# Substitutions in a nanobody designed against a fungal molybdopterin synthase sulfur carrier subunit

The starting design is a 125-residue nanobody that sits against the strands and adjoining loops of its target, the molybdopterin synthase sulfur carrier subunit from Fungi incertae sedis. All structures and binding effects described here are computed predictions, not laboratory measurements.

Target sequence: MPHFTVLYFASAKDAAKAESEKLDWSSGIDAAALTRLLVQLHPELDQVLKTSMFAVNMEYMDQDQSWTVQPGDEVAVIPPVSGG

Starting nanobody: QVQLQESGGGLVQAGGSLRLSCAASGHIDSDYVFGWFRQAPGKEREFVGAIRWSSGVTSYADSVKDRFTISRDNAKNTVYLEMNNLKPEDTAVYYCAAGGDYLLGGRQPGAYDYWGQGTQVTVSS

A model of the two together, with the target as the first chain:
Amino acid sequence: MPHFTVLYFASAKDAAKAESEKLDWSSGIDAAALTRLLVQLHPELDQVLKTSMFAVNMEYMDQDQSWTVQPGDEVAVIPPVSGG
Amino acid sequence: QVQLQESGGGLVQAGGSLRLSCAASGHIDSDYVFGWFRQAPGKEREFVGAIRWSSGVTSYADSVKDRFTISRDNAKNTVYLEMNNLKPEDTAVYYCAAGGDYLLGGRQPGAYDYWGQGTQVTVSS
Repeated sequence: MPHFTVLYFASAKDAAKAESEKLDWSSGIDAAALTRLLVQLHPELDQVLKTSMFAVNMEYMDQDQSWTVQPGDEVAVIPPVSGG
Repeated sequence: QVQLQESGGGLVQAGGSLRLSCAASGHIDSDYVFGWFRQAPGKEREFVGAIRWSSGVTSYADSVKDRFTISRDNAKNTVYLEMNNLKPEDTAVYYCAAGGDYLLGGRQPGAYDYWGQGTQVTVSS
């Protein structure tokens, strides 16, 4: 079964109660679909994801950039940096 | 602290292949990203590709995406750059870099804390 990995940073780590998670891959997982899946798995991520960015394989994804998850991808959930 | 040493550079004919090595000594944090950069005479240092140490996940500059492969061997503390179908425009000094900032460690040279001394790759036509 193909998989991909989600990495959780900062408040996303707290909301997911994990630093990483291996998920089953299926075709058609775009940013919106991934958001829904992650909120379904971790309801506390709902608020965090509203202001978070995704990075796929160490590359930030712009808000308007079209992308889908591929098998073996590493998708990072990156909330905004507060204070600093 | 990490020290990096590149090797494997040389002269190769266009269409040929080379494999560069970046041997790391010292403590490698699992969160480190290793990057390959290159600098041709009279040009700025250019991103080639990167690999996350723990996962082996890679990212590449568009210009090399179908021709270059980055890998690592955790047991040997070594990162590799396999370059295939080389072109004269690939001629440059190639640098290995390492840093701990996952989010900045892709394409920006300033995100990397440690650098090797570079190895020359020359591709003849």

Residues are numbered sequentially along each chain, without an antibody numbering scheme, and every substitution is in the nanobody.

In CDR1, V33 rests on target M58. In CDR2, R52 lies against target M58 and forms a salt bridge with target E74, S55 hydrogen-bonds to that same glutamate, and V57 packs against target N57 and E74. In CDR3, Y102 covers target L7, F9, M58 and A76, L103 meets target I78, and R107 pairs with target E59. This design is the current lead until a mutant outranks it.

## 1. V33Y and I51V

With V33Y and I51V, the mutant ranks lower than the current lead. V33 sits against target M58, which I51 only grazes. The mutant has no reliable pose, so its contacts are unknown, but a tyrosine ring may be too large for the space valine fills. Neither substitution is kept.

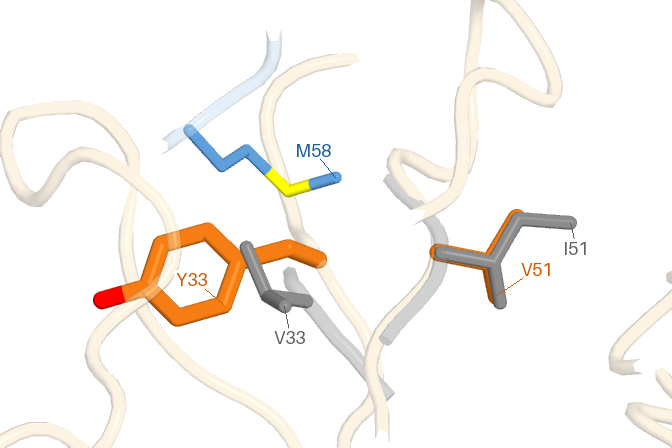
V33Y and I51V near target M58, with old side chains in gray, new ones in orange and target residues in blue. Here and below, any dashes link polar atoms that lie close in one sampled model; the text goes by what most predictions agree on, which may be fewer bonds.

## 2. D101Y and G106V

Combining D101Y and G106V in CDR3 leaves the rank essentially unchanged. Neither original residue has a stable contact, whereas Y101 reaches target F9 and V106 reaches target M58. Nanobody S59 also gains a hydrogen bond to target E59. However, Y102 leaves target L7 and M58, and R52 no longer packs against target E74. Gains and losses may cancel, and the current lead stays.

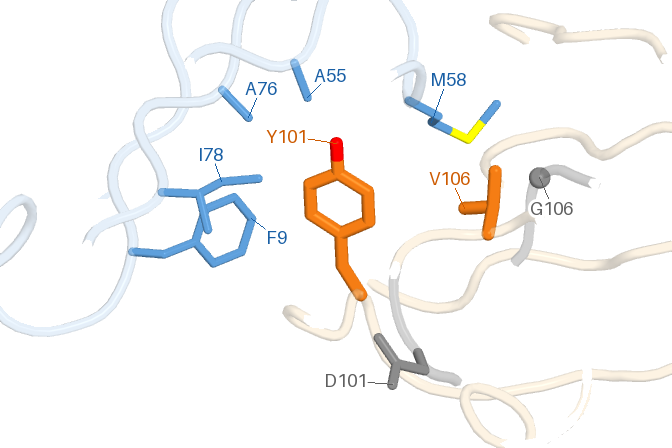
D101Y and G106V beside target F9, A55, M58, A76 and I78.

## 3. L103I and G106V

The mutant carrying L103I and G106V outperforms the current lead in silico by a wide margin. Residue 103 moves from target I78 to F9 and V81. V106 covers target M58, supplying nonpolar surface that glycine lacks, and forms a backbone hydrogen bond with target Y60. Y102 gains a backbone bond to Y60 too, and R52 reaches target L7.

The added packing and hydrogen bonding plausibly outweigh a new close approach between like charges, nanobody D31 and target E19. G106V brings no net gain alongside D101Y, so its effect may depend on its neighbours. Both substitutions enter the new current lead.

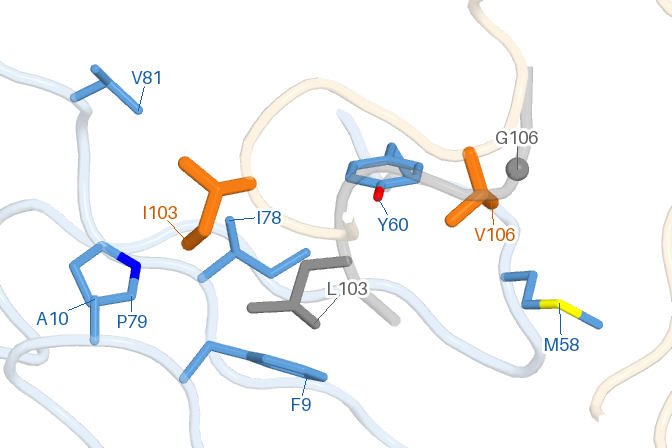
L103I and G106V near target F9, M58, Y60, I78 and V81, with the old binder laid onto the new pose.

## 4. S55Y and R107S

S55Y with R107S is far less likely to bind, by the model. In the current lead, S55 hydrogen-bonds to target E74, while R107 only brushes target M58 and E59. No dependable pose emerges. Tyrosine may hold its hydroxyl too far out to replace serine's, and R107S removes a positive charge near an acidic residue.

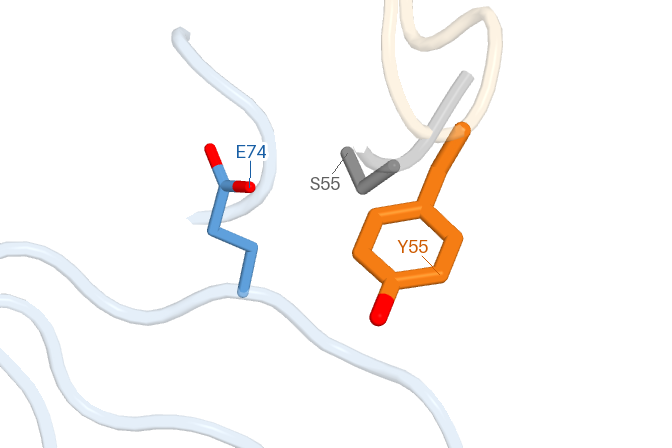
S55Y beside target E74.

## 5. V57I and Y102T

Together, V57I and Y102T are predicted to destabilize the complex severely. V57 lies against target N57 and E74, and Y102 now spans target F9, M58, A76 and I78, with its backbone bonded to Y60. The mutant cannot be placed with confidence. Threonine is probably too small and polar to cover that hydrophobic patch, although V57I may contribute.

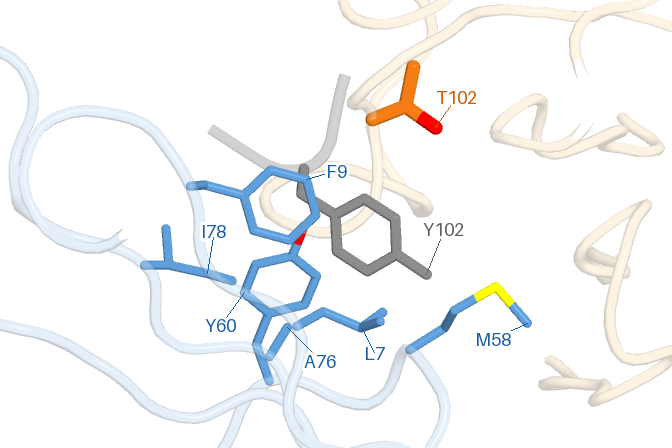
Y102T among target L7, F9, M58, Y60, A76 and I78, with the mutant laid onto the earlier pose.

## 6. A50W and Y102F

The A50W, Y102F mutant ranks far lower, and its pose is uncertain. Phenylalanine retains the ring that Y102 lays on the hydrophobic patch, and removing the hydroxyl need not disturb a backbone bond. A50W is the more drastic change, putting an indole where a methyl group meets target M58. Crowding there is plausible but unproven.

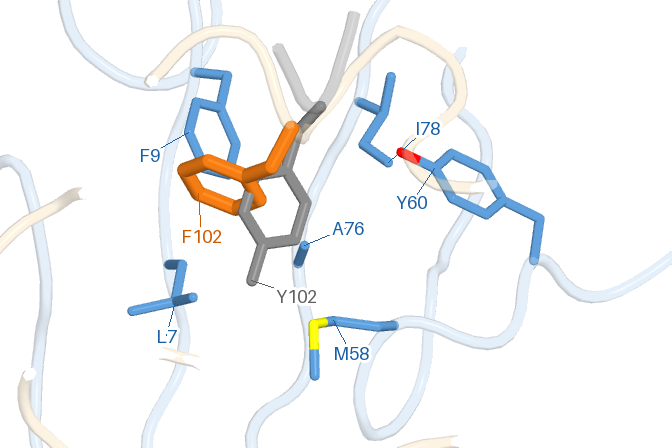
Y102F near target L7, F9, M58, Y60, A76 and I78, with the mutant laid onto the earlier pose.

## 7. A50Y and D101Y

Pairing A50Y with D101Y gives a mutant that underperforms badly in silico. A50 contacts target M58, D101 hardly reaches target Y60, and no convincing pose is found once both are tyrosine. Because D101Y is tolerated in mutant 2, suspicion falls on another large ring at position 50, though the backgrounds differ.

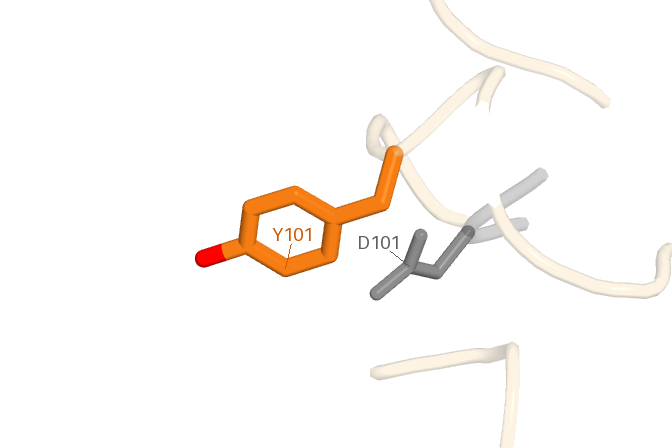
D101Y, with the mutant laid onto the earlier pose and no target residue close enough to draw.

## 8. V57L and G105L

By the model, V57L and G105L make binding much less likely. The mutant has no trustworthy pose. Leucine branches farther from the backbone than valine and may fit poorly against target N57 and E74. G105 only skims target Y60, but its flexibility may help shape CDR3.

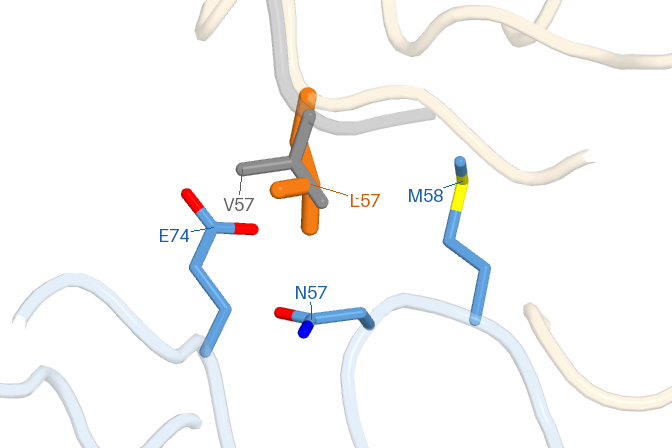
V57L beside target N57, M58 and E74.

## 9. R52Y and V57L

R52Y with V57L ranks well below the current lead and yields no reliable pose. R52 both packs against target L7 and E74 and pairs with the charge of E74, which neutral tyrosine cannot do. Since V57L also appears in mutant 8, the loss cannot be assigned to the arginine alone.

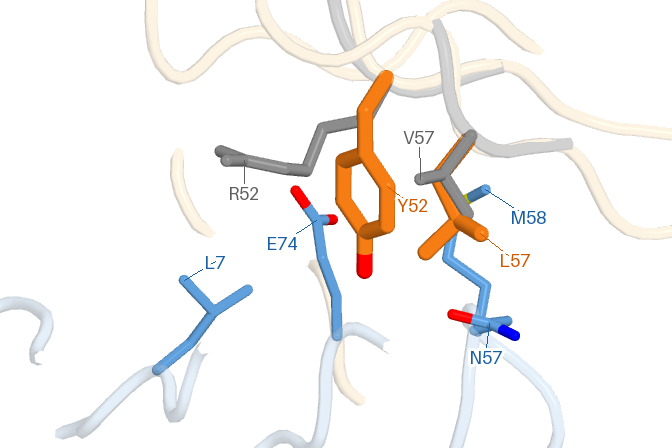
R52Y and V57L near target L7, N57, M58 and E74, with the mutant laid onto the earlier pose.

## 10. D101Y and Y102P

D101Y and Y102P together are predicted to stabilize the complex. In effect, the tyrosine moves back one position. Where D101 scarcely meets target Y60, Y101 covers target L7, F9, M58, A76 and I78 and hydrogen-bonds to the backbone of M58. P102 has no lasting contact, and I103 now makes a backbone bond to target Y60. Nanobody S59 leaves target M58 to pack against and hydrogen-bond with target E59.

Proline may both vacate the patch and stiffen the loop, letting Y101 settle more fully than in mutant 2, where Y102 is still present. Both substitutions pass into the new current lead.

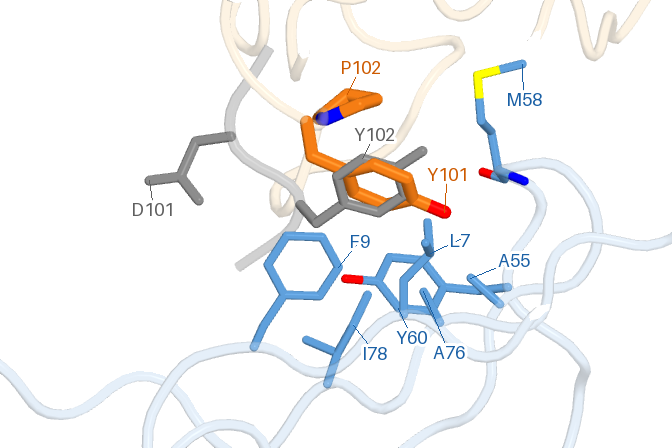
D101Y and Y102P beside target L7, F9, A55, M58, Y60, A76 and I78.

## 11. V57I and Y101W

With V57I and Y101W, the mutant falls far lower in rank. I57 keeps valine's contacts with target N57 and E74. W101 still covers target F9, M58, A76 and I78, but loses L7 and hydrogen-bonds to Y60 instead of the M58 backbone. Nanobody I103 slides from target I78 to V81. Tryptophan may fit less exactly, though these modest shifts do not fully explain so large a drop.

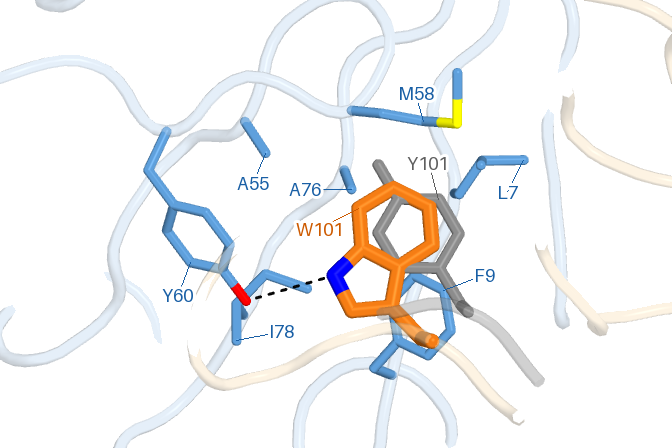
Y101W among target L7, F9, A55, M58, Y60, A76 and I78.

## 12. A50V and R107T

Introducing A50V and R107T is predicted to destabilize the complex greatly. V50 presses on target M58, which alanine now only grazes, while T107 loses the salt bridge that R107 makes with target E59 in the current lead. Y101 gives up target L7 and its bond to the M58 backbone, and R52 shifts its packing from target E74 to M58. P102 picks up target F9 and I78, but extra nonpolar contact apparently cannot offset the lost polar pairings.

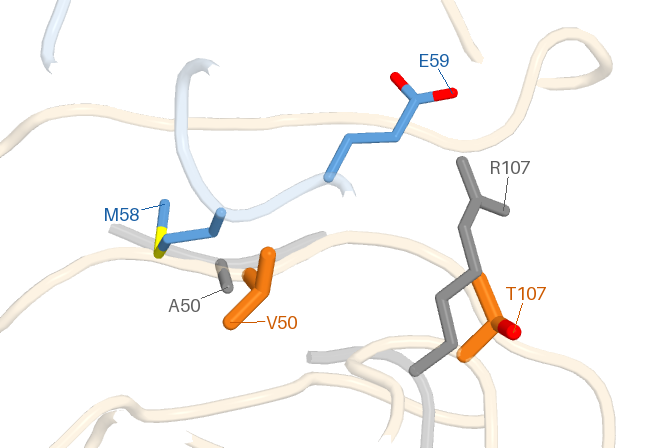
A50V and R107T beside target M58 and E59.

## 13. A50P and I51A

The A50P, I51A mutant is much less likely to bind, by the model, and has no credible pose. Both original residues make only glancing contact with target M58, so direct contacts do not explain the result. Proline may distort the strand entering CDR2, and alanine may leave a cavity in the nanobody.

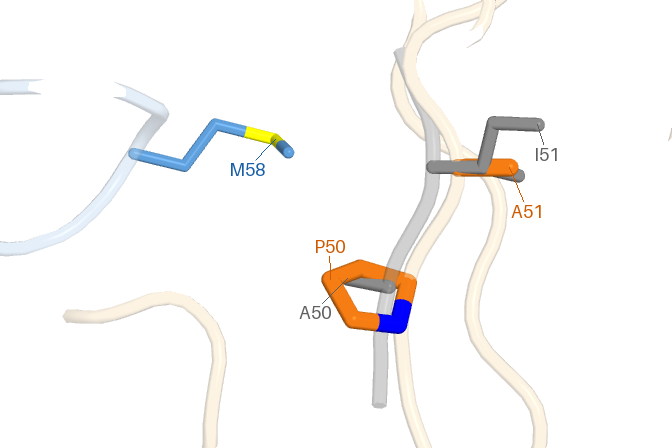
A50P and I51A near target M58.

## 14. R52Q and S59D

In silico, R52Q with S59D strongly underperforms the current lead. Its pose is unresolved, but both substitutions look electrostatically unfavourable. Glutamine cannot form the salt bridge that R52 makes with target E74, and aspartate puts a negative charge where nanobody S59 hydrogen-bonds to target E59.

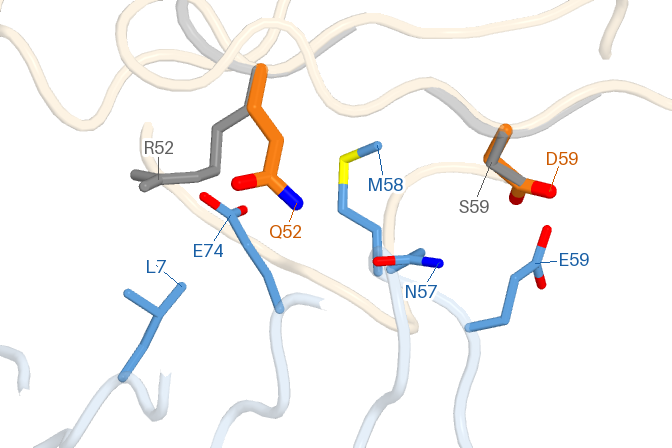
R52Q and S59D near target L7, N57, M58, E59 and E74, with the mutant laid onto the earlier pose.

## 15. V33W and Y101L

V33W and Y101L produce a far lower rank, with no dependable placement. Leucine is hydrophobic but lacks the flat ring and hydroxyl with which Y101 engages the patch and the target M58 backbone. Tryptophan at position 33 may also crowd M58, as suspected for tyrosine in mutant 1.

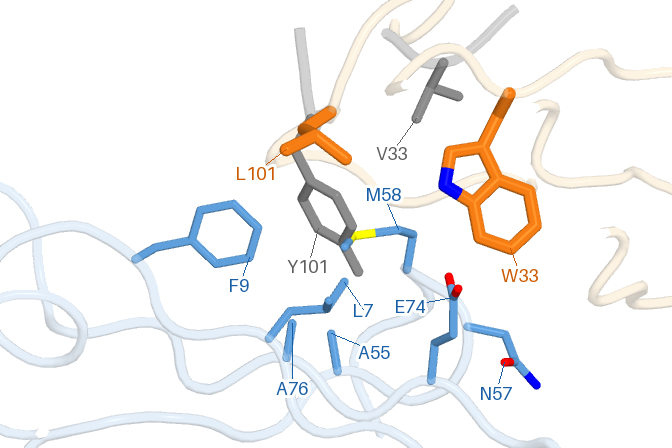
V33W and Y101L near target L7, F9, N57, M58, E74 and A76.

## 16. V57T and V106G

The model rates binding as far less likely with V57T and V106G. T57 stays against target N57 and swaps packing on E74 for a hydrogen bond. G106 loses valine's hold on target M58 and only skims Y60. R52 moves from target L7 to M58, nanobody S59 stops packing against target E59, and Y101 loses its bond to the M58 backbone, although P102 gains target F9. The pattern suggests that V106 helps seat the interface, with V57T a possible contributor to the loss.

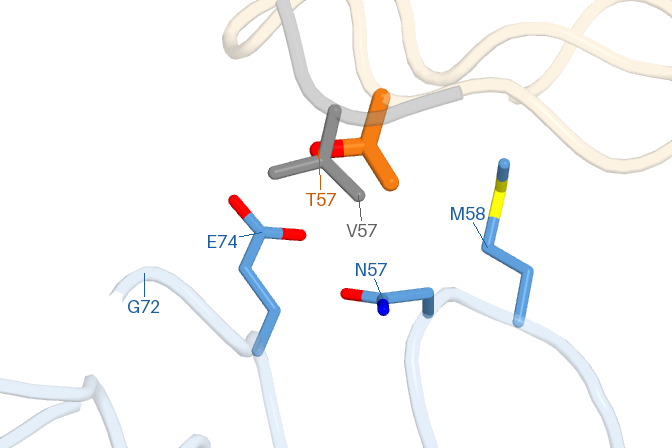
V57T beside target N57, M58, G72 and E74.

## 17. R52H and Y101V

A large destabilization is predicted for R52H with Y101V, and no reliable pose is obtained. Histidine is shorter than arginine and mostly neutral, making it a poor partner for target E74. Valine probably covers little of the surface from target L7 to I78 that Y101 occupies.

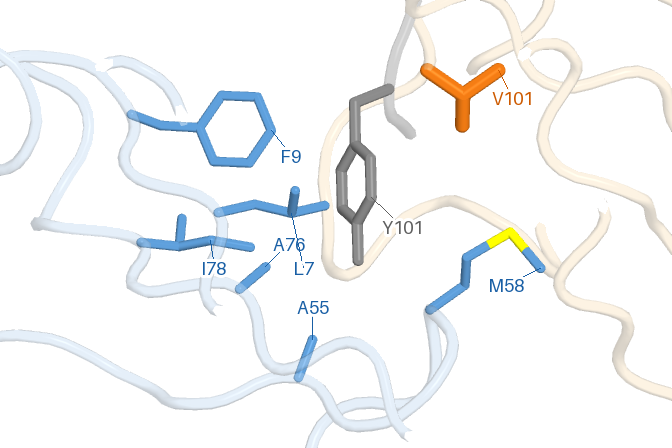
Y101V among target L7, F9, A55, M58, A76 and I78, with the mutant laid onto the earlier pose.

## 18. S55N and Y101V

S55N with Y101V underperforms heavily in silico, again without a settled pose. Asparagine could in principle replace the hydrogen bond from S55 to target E74, and R52 is intact. The recurring Y101V is therefore the likelier cause, although it is never tested alone.

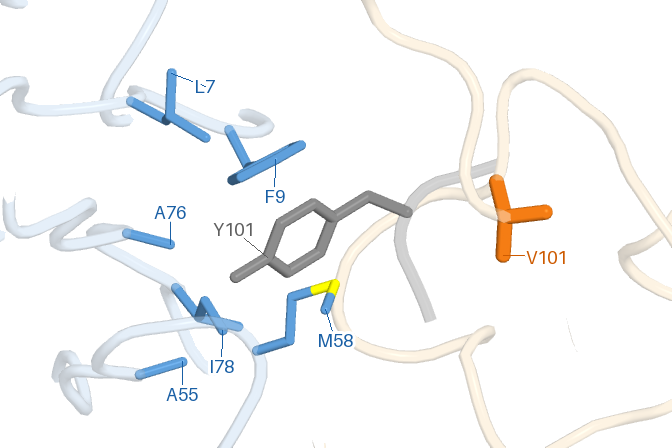
Y101V near target L7, F9, A55, M58, A76 and I78.

## 19. Y101R and I103N

The mutant bearing Y101R and I103N ranks far below the current lead, and its placement is uncertain. Arginine brings a charge to the nonpolar patch under Y101, and asparagine puts a polar amide where I103 rests on target I78. Burying either group would probably be costly.

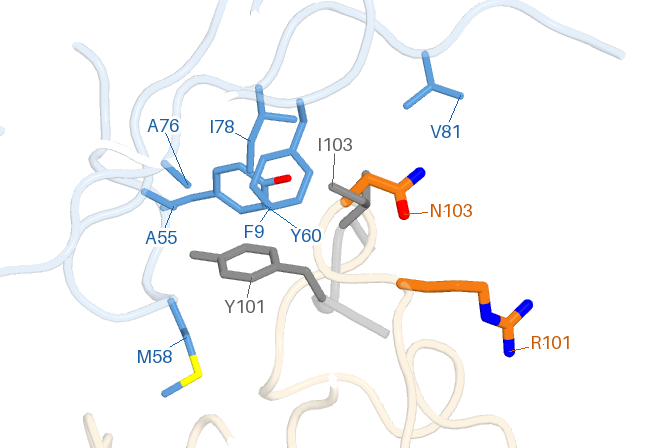
Y101R and I103N near target F9, M58, Y60, A76, I78 and V81, with the mutant laid onto the earlier pose.

## The final design and what the target favors

The best design overall is mutant 10, which carries D101Y, Y102P, L103I and G106V. It ranks far higher than the starting nanobody, and its interface is predicted with confidence.

Final nanobody: QVQLQESGGGLVQAGGSLRLSCAASGHIDSDYVFGWFRQAPGKEREFVGAIRWSSGVTSYADSVKDRFTISRDNAKNTVYLEMNNLKPEDTAVYYCAAGGYPILGVRQPGAYDYWGQGTQVTVSS

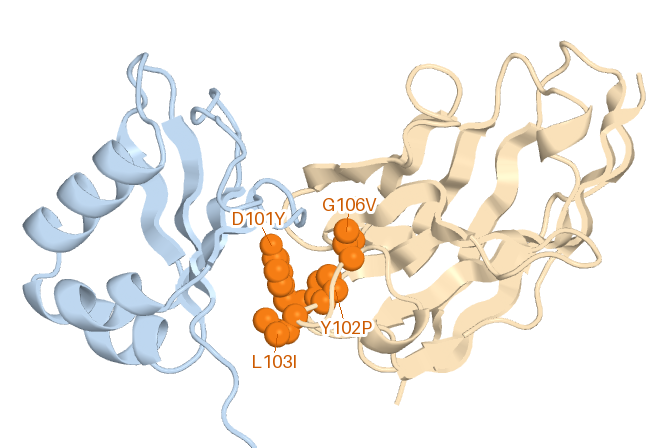
The whole final complex, with the target in pale blue, the nanobody in pale orange and the side chains that differ from the start as orange spheres.

Because substitutions come in pairs, preferences at single positions are inferences. The predictions favor an aromatic ring on the hydrophobic patch of target L7, F9, M58, A76 and I78. The best arrangement is tyrosine at nanobody position 101, bonded to the target M58 backbone and followed by proline. Branched nonpolar residues complete this core: I103 meets target I78 and bonds through its backbone to Y60, while V33 and V106 pack against target M58.

At the acidic rim, the predictions favor positive charges and small hydroxyl groups. Nanobody R52 and S55 engage target E74, nanobody R107 and S59 engage target E59, and nanobody V57 fits against target N57 and E74.

The changes to avoid, by the model, are removing either arginine, placing an acid opposite target E59, enlarging positions 33 or 50, and replacing Y101 with an aliphatic, charged or larger residue. Every mutant that alters V57 or G105 also ranks lower, so these are best left as they are.